# Reading an antibody interface with a TonB family protein

The starting design is an antibody Fv that sits against the strands of a TonB family protein from Methylobacterium and reaches onto neighboring helices. Nothing here has been made or tested: the structures and binding effects are all predictions.

Target sequence: MRAWLSDLVTRIDAADRAQRGSGTARGGGTVLVHVQIGPDGAVQSAEIEQSSGSPKLDQRALRALQGISPTSAPPPALLSGDGIVDLSIPVELGH

Starting design: VH: EVQLLESGGDLIQPGGSLRLSCAASGVDLSDYTMSWVRQAPGKGLEWVSIILPSGSTSYADSVKGRFTISRDNSKNTLYLQMHSLRAEDTAVYYCARLPGINGMDVWGKGTTVTVSS VL: DIVMTQSPSFLSASVGDRVTITCRASQGVIDMIAWYQQKPGKAPKLLIQAADTLHSGVPSRFSGSGSGTEFTLTISSLQPEDFATYYCQQAFLRPWTFGQGTKVEIK

In silico complex, binder last:
Amino acid sequence: MRAWLSDLVTRIDAADRAQRGSGTARGGGTVLVHVQIGPDGAVQSAEIEQSSGSPKLDQRALRALQGISPTSAPPPALLSGDGIVDLSIPVELGH
Amino acid sequence: EVQLLESGGDLIQPGGSLRLSCAASGVDLSDYTMSWVRQAPGKGLEWVSIILPSGSTSYADSVKGRFTISRDNSKNTLYLQMHSLRAEDTAVYYCARLPGINGMDVWGKGTTVTVSS
Amino acid sequence: DIVMTQSPSFLSASVGDRVTITCRASQGVIDMIAWYQQKPGKAPKLLIQAADTLHSGVPSRFSGSGSGTEFTLTISSLQPEDFATYYCQQAFLRPWTFGQGTKVEIK
């Protein structure tokens, strides 16, 4: 459970850094994102649940989630009846 | 002041259909994630459905395939279309707004659905 | 589904008492917990969000704490208007789930 979530957070951060380059970030903030992840660990959808107040930061969060490589197989306890991990996660983006 | 007002609850037979409405004032519903939550008589709260600003929806397993959440932005109104109603759907139905980090900060006063033979 | 279990289910207390209600999640939910107060015939009212963040207009005698799987709501000095049912709710994993409720009654 905790290791899988830590892996997900690490992948999100890595994807964000790769897409914007080190030291070029504009503004920081928190975006609440609704994420669906398949049983193979691939992100199937990512959508804004609550905006940061900045469309640019919102899109940056979505691009990071869309750009991650598949995680390891999710723990069975996270899978819904549809076989999907269906999460609300706060994405903290740095400057 | 933000206010939500539900309507459309009724007494209905099993297998029936009903549409609940939630009229909003003081807020533009299209800016927010909105939810339906129900409470059976003498019981606790149960989440039913959610609609995101994008229009994407999710449902509790107990209602999936039978209920549809939607909104009409021109009327600033949230809907819950219910089909194939069962006795276990008997509840007070609340609409609620999610403005921020997890928590429904504005609730309507509820509308009562009773499903009985 | 994440099962939210509140303890106790019923609590009898006097005005001025310190009241603590515990909410336990069947698996980790980070800090994505909200607490609600509900009086008979009324809609729930948000008290706490993000486990420990007091909602605007809620009296400072209410506080929340916890992370992961165990969370508490504390009322530091119970007032007459605090006799109600309290619910915790996780908003981390769909379907969102509530605890069964804790009814706080006058002793």

Numbering runs sequentially along each chain. Binder residues are labelled VH or VL, and unlabelled residues belong to the target.

On the heavy side, VH T33 hydrogen-bonds to the backbone of E49. In CDR-H2, VH L52 rests on H34, while VH S54 and VH S56 hydrogen-bond to E47. The backbones of VH P99 and VH G100 bond to Q50.

On the light side, VL Q27 meets M1 and A77, and VL M32 lies against S88 and P90. In CDR-L3, VL F92 touches L5 and L87, and VL L93 touches L78 and L87. VL R94 lies along H34 and D86, forms a salt bridge with E49 and hydrogen-bonds to S88. VL F92 and VL R94 also pair backbone to backbone with S88 and D86, respectively.

Each mutant is built from, and compared with, the current lead, initially this design.

## VL R94→H

Should the binder carry VL R94→H, its predicted affinity falls sharply. No reliable pose emerges, so we must reason from the old contacts. Histidine is shorter than arginine and mostly uncharged, making it a poor candidate to maintain the salt bridge with E49.

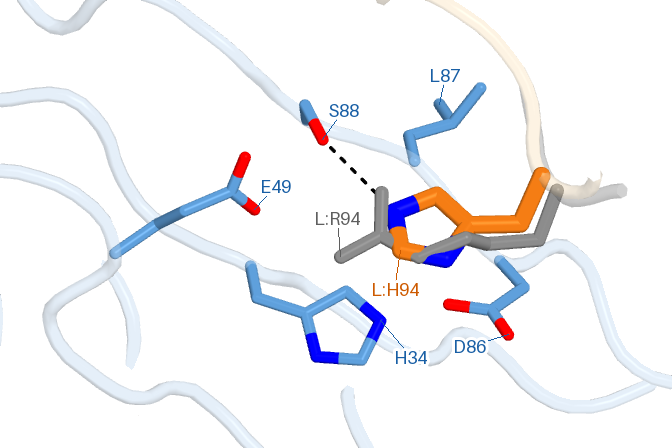
VL R94→H near target H34, E49, D86 and S88, with the old side chain gray, the new one orange and target residues blue. Here and below, any dashes link polar atoms that lie close in one sampled model; the description keeps to bonds found in a majority of the models.

## VH I101→L

With VH I101→L in place, the binder is predicted to roughly match the current lead. This CDR-H3 residue trades a glancing contact with Q50 for one with target L32. Neither isomer engages much here, and the substitution is not kept.

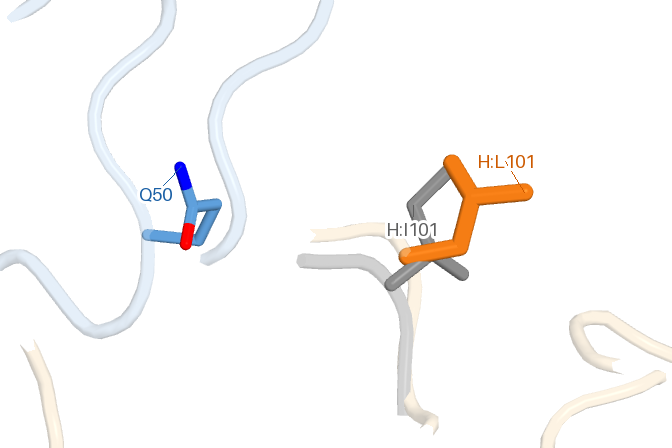
VH I101→L beside target Q50.

## VH P53→G

The VH P53→G mutant is expected to bind worse. The proline only grazes I48 and E49, and the mutant's placement is uncertain. Glycine is far more flexible, so it may loosen the CDR-H2 loop that presents two serines to E47.

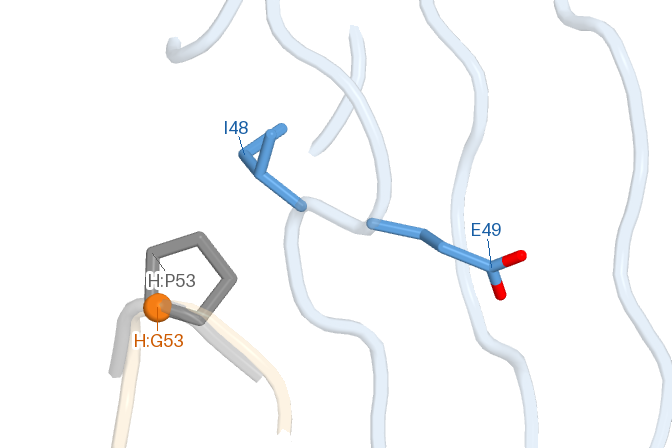
VH P53→G near target I48 and E49.

## VH S56→P + VL F92→Y + VL L93→P

Against the current lead, this triple mutant loses on predicted affinity. It has no dependable pose. Proline removes the VH S56 hydroxyl that bonds to E47 and may distort CDR-L3 where it pairs with the target strand. Tyrosine brings a polar group toward L5 and L87. Any of these could contribute.

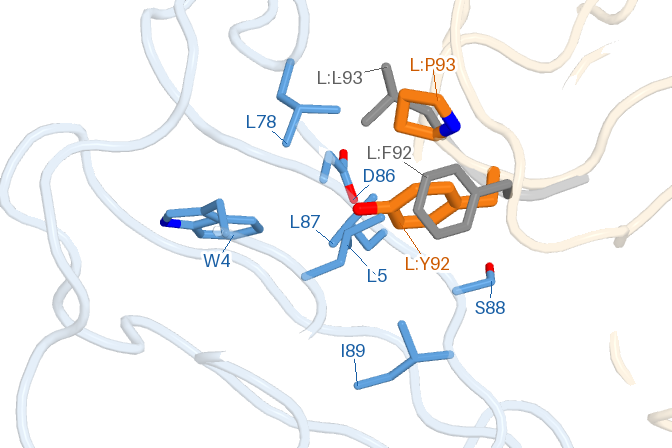
VL F92→Y and VL L93→P near target L5, L78, L87 and S88, with the mutant laid onto the earlier design's pose.

## VH S56→Y + VH S58→I + VL R94→P

With these three substitutions, computed affinity drops steeply, and the binder cannot be placed with confidence. Proline at VL 94 has neither a positive charge nor a backbone NH to offer. However, the E47 bond from VH S56 is also at risk, and VH S58 grows bulkier beside H34 and D86, so the blame cannot be assigned.

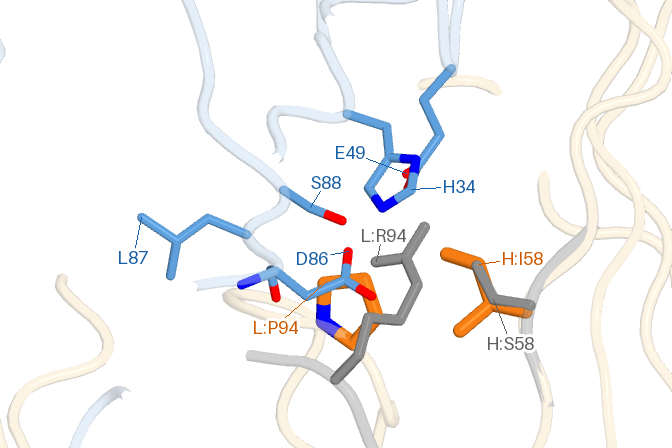
VL R94→P and VH S58→I near target H34, E49 and D86, with the mutant laid onto the earlier design's pose.

## VH P53→G + VH S54→T + VL F92→W

Carrying this trio, the binder is predicted to fall far short of the current lead, again without a trustworthy pose. The glycine was unfavorable alone. Threonine might disturb the bond to E47, and tryptophan might crowd L5 and L87, but neither is tried separately.

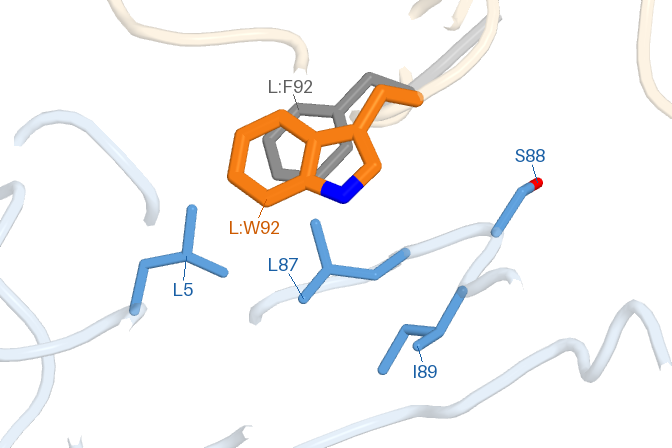
VL F92→W near target L5, L87, S88 and I89.

## VH P99→Q

The VH P99→Q mutant is predicted to bind better. The glutamine merely brushes Q50, and the backbone bonds to Q50 from VH 99 and VH 100 disappear. Meanwhile VH L98 settles against E49 and VL I30 against P90. Removing proline's constraint may let CDR-H3, and the Fv with it, sit more comfortably. This becomes the current lead.

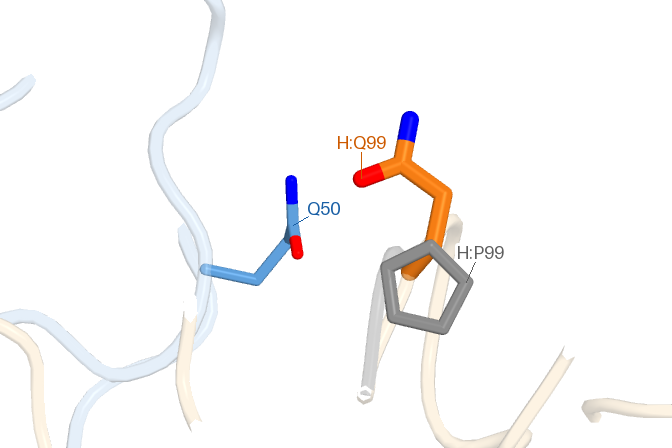
VH P99→Q beside target Q50.

## VL R94→K

Against the current lead, VL R94→K about ties on predicted affinity. By now the arginine also hydrogen-bonds to H34 and forms a second salt bridge, with D86. Lysine keeps everything except that bridge. VH S58 gains a hydrogen bond to D86, while VL I30 leaves P90. A long, positive side chain seems sufficient, though the lead retains arginine.

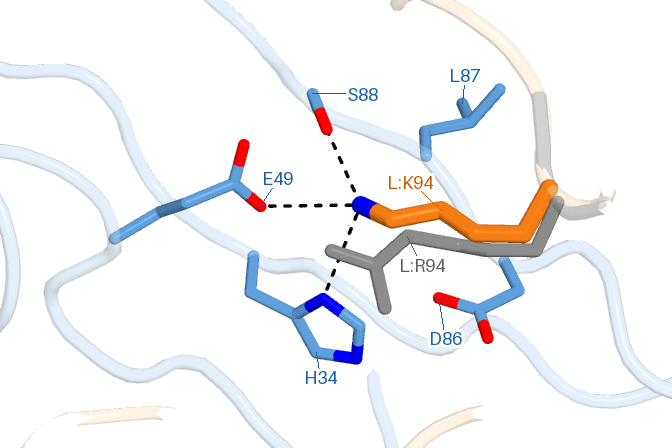
VL R94→K among target H34, E49, D86 and S88.

## VL R94→Y

Should the binder carry VL R94→Y, its expected affinity plunges. No convincing pose is found. Tyrosine can hydrogen-bond, but it is neutral and its ring is rigid. Alongside histidine and lysine, it suggests that the acidic site between E49 and D86 wants a positive charge on a flexible arm.

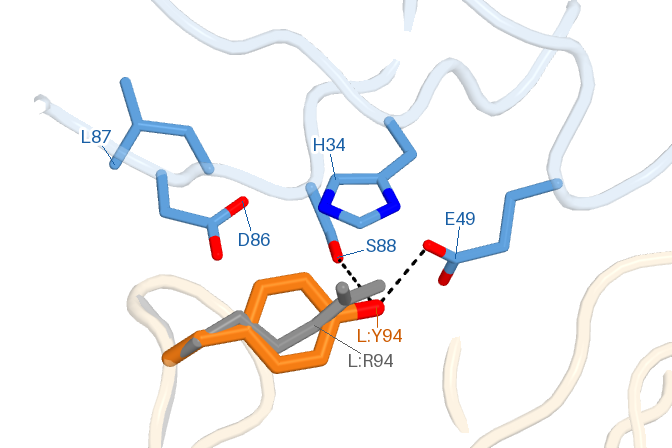
VL R94→Y near target H34, E49, D86 and S88.

## VH T33→D

With VH T33→D in place, the binder is predicted to underperform the current lead. Threonine touches E49 and bonds to its backbone, whereas aspartate puts a negative charge beside that glutamate, probably repelling it. The VH L98 and VL I30 contacts also go. New polar links, from VH S58 to D86, VH K64 to D82 and VH N102 to E49, apparently fail to compensate.

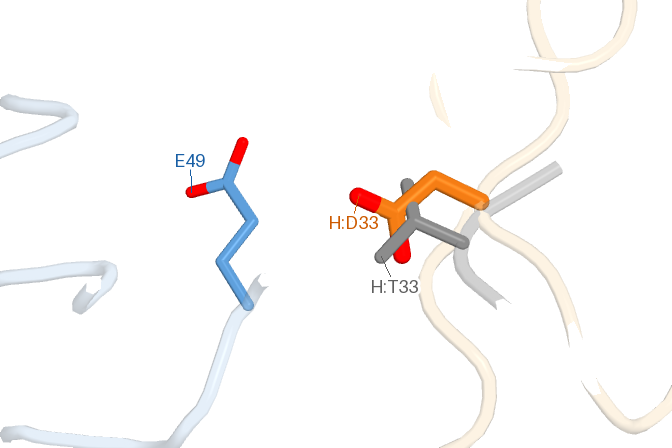
VH T33→D beside target E49.

## VH I101→L with VH Q99 present

This time the VH I101→L mutant is expected to bind better. Isoleucine skims target L32, and leucine skims T30 and Q50 as well, while VL R94 gives up its hydrogen bond to H34 and its bridge to D86. These contacts do not explain the gain. The earlier attempt had proline at VH 99, so the loop's context probably matters. The leucine joins the lead.

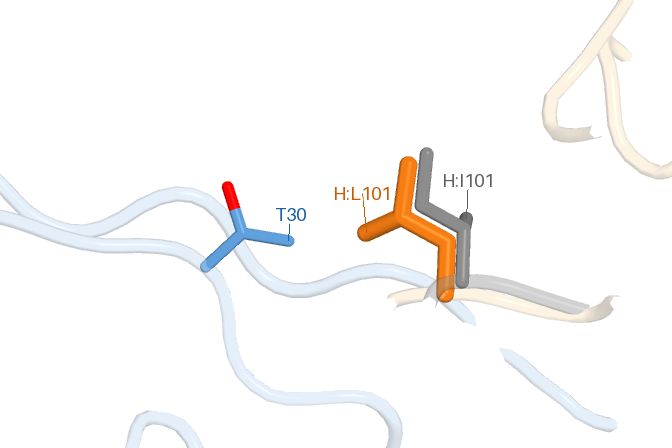
VH I101→L beside target T30.

## VL W96→F

Against the current lead, VL W96→F wins on predicted affinity. Tryptophan presses on E49, while the smaller phenylalanine only grazes E49 and S88. VH L101 and VH N102 now rest on target L32, and VH N102 hydrogen-bonds to E49, although VL M32 loses S88. Trimming the ring plausibly makes room for CDR-H3 to approach. The substitution is carried forward.

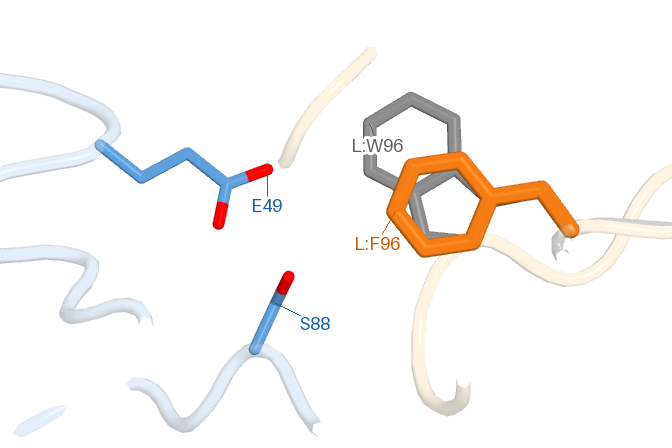
VL W96→F near target E49 and S88.

## VH T33→P + VH G100→F + VL L93→F

Should the binder carry all three, its predicted affinity holds about steady. VH P33 rests on Q50 instead of bonding to the E49 backbone. VH F100 lies on T30 and makes a backbone bond to Q50, and VL F93 extends from L78 to V85 and L87. But VH L101 and VH N102 leave target L32. Gains and losses may cancel, and the lead is unchanged.

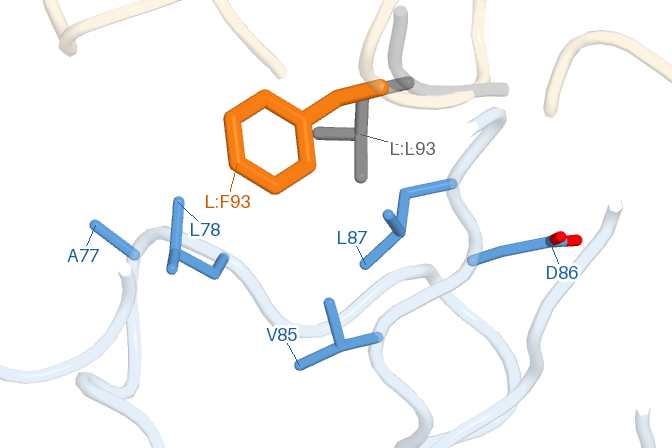
VL L93→F near target L78, V85 and L87.

## VH S56→T + VL I30→L + VL D31→K

With this set in place, the binder is predicted to outperform the current lead. VH T56 keeps the hydrogen bond to E47 and adds packing against it. VL L30 stays on P90, which VH L101 now reaches too. VL D31 had no stable partner, but lysine forms a salt bridge with E92. The charge reversal is an appealing explanation, though its share is not isolated. All three are kept.

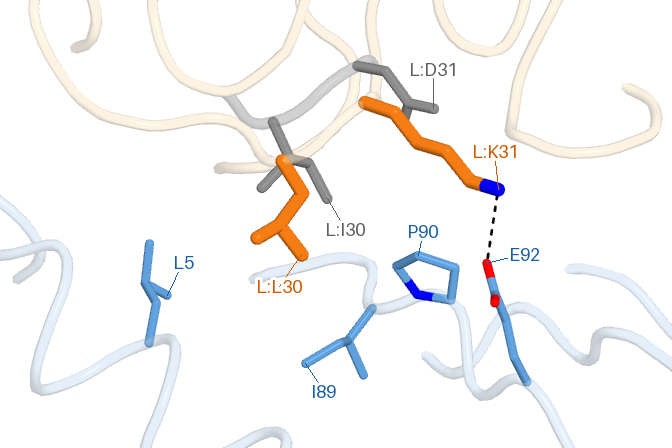
VL I30→L and VL D31→K near target P90 and E92.

## VH L52→Y + VH L98→D + VL F96→A

This mutant is predicted to bind far worse. VH L52 covers H34, E47 and E49, whereas tyrosine bonds to H34 and stays on E47 but lets go of E49. VH D98 and VL A96 lose their predecessors' light contacts. The VH T33 bond to E49 also goes, as does packing by VH T56 and VH L101, despite some new contacts elsewhere. A bulky ring, an added acid near an acidic surface and a possible cavity could each be responsible.

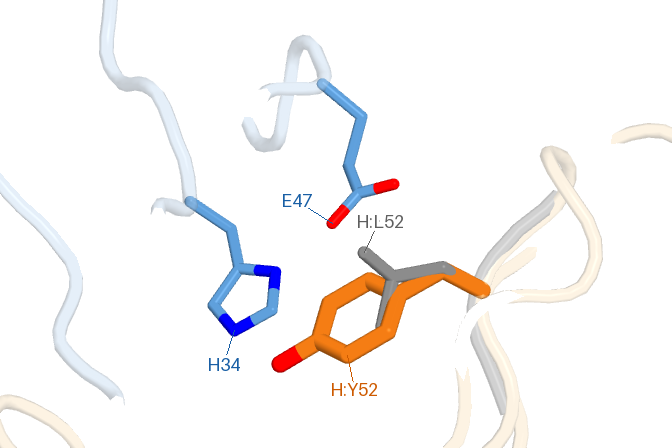
VH L52→Y near target H34 and E47, with the old binder laid onto the new pose.

## VL M32→L

Against the current lead, VL M32→L roughly ties on predicted affinity. Both side chains lie against target L32 and P90, suggesting that either medium-sized hydrophobic residue serves. Methionine stays.

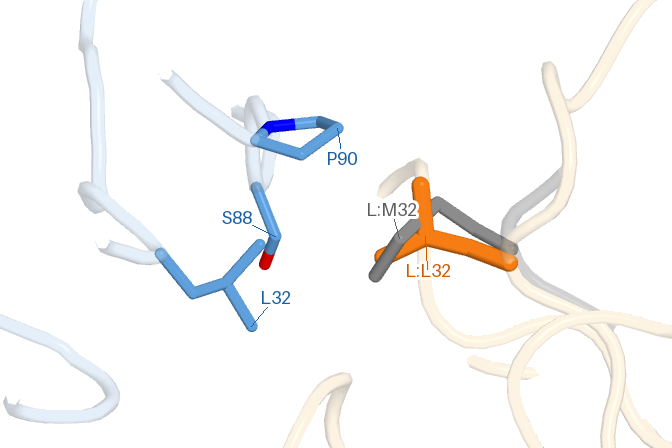
VL M32→L near target L32, S88 and P90.

## The best design

The best design carries VH S56→T + VH P99→Q + VH I101→L + VL I30→L + VL D31→K + VL W96→F. It is predicted to bind far better than the start, with a confidently modelled interface.

Final design: VH: EVQLLESGGDLIQPGGSLRLSCAASGVDLSDYTMSWVRQAPGKGLEWVSIILPSGTTSYADSVKGRFTISRDNSKNTLYLQMHSLRAEDTAVYYCARLQGLNGMDVWGKGTTVTVSS VL: DIVMTQSPSFLSASVGDRVTITCRASQGVLKMIAWYQQKPGKAPKLLIQAADTLHSGVPSRFSGSGSGTEFTLTISSLQPEDFATYYCQQAFLRPFTFGQGTKVEIK

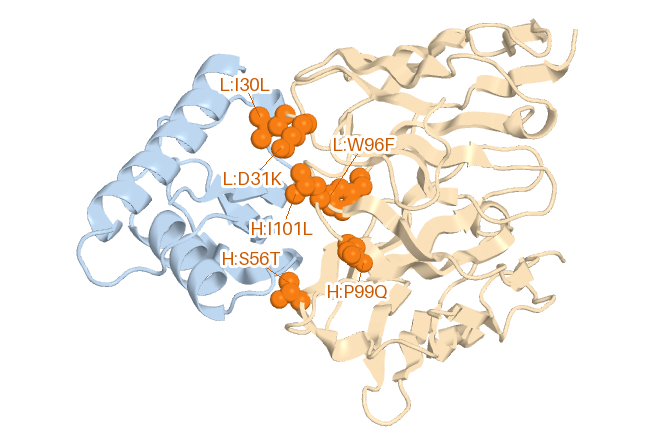
The final complex, with the target pale blue, the binder pale orange and side chains that differ from the start as orange spheres.

## What this target wants from a binder

The predictions favor positive or hydrogen-bonding partners for the target's acidic residues. The clearest case is VL 94, facing E49 and D86, where arginine or lysine serves and histidine or tyrosine does not. The best design also offers VL K31 to E92, small hydroxyl side chains at VH 54 and VH 56 to E47, and VH T33 and VH N102 to E49.

Hydrophobic side chains cover the rest: VL F92 and VL L93 on L5, L78 and L87; VH L52 on H34; and VH L101, VL L30 and VL M32 around target L32 and P90. CDR-L3 keeps its backbone pairing with D86 and S88. Glutamine at VH 99 and phenylalanine at VL 96 are favored over proline and tryptophan, apparently because they let neighbors fit.

The predictions argue against an acid at VH 33, glycine at VH 53 and loss of the charge at VL 94. Prolines at VL 93 or VL 94 and alanine at VL 96 are suspect too, although they appear only alongside other substitutions.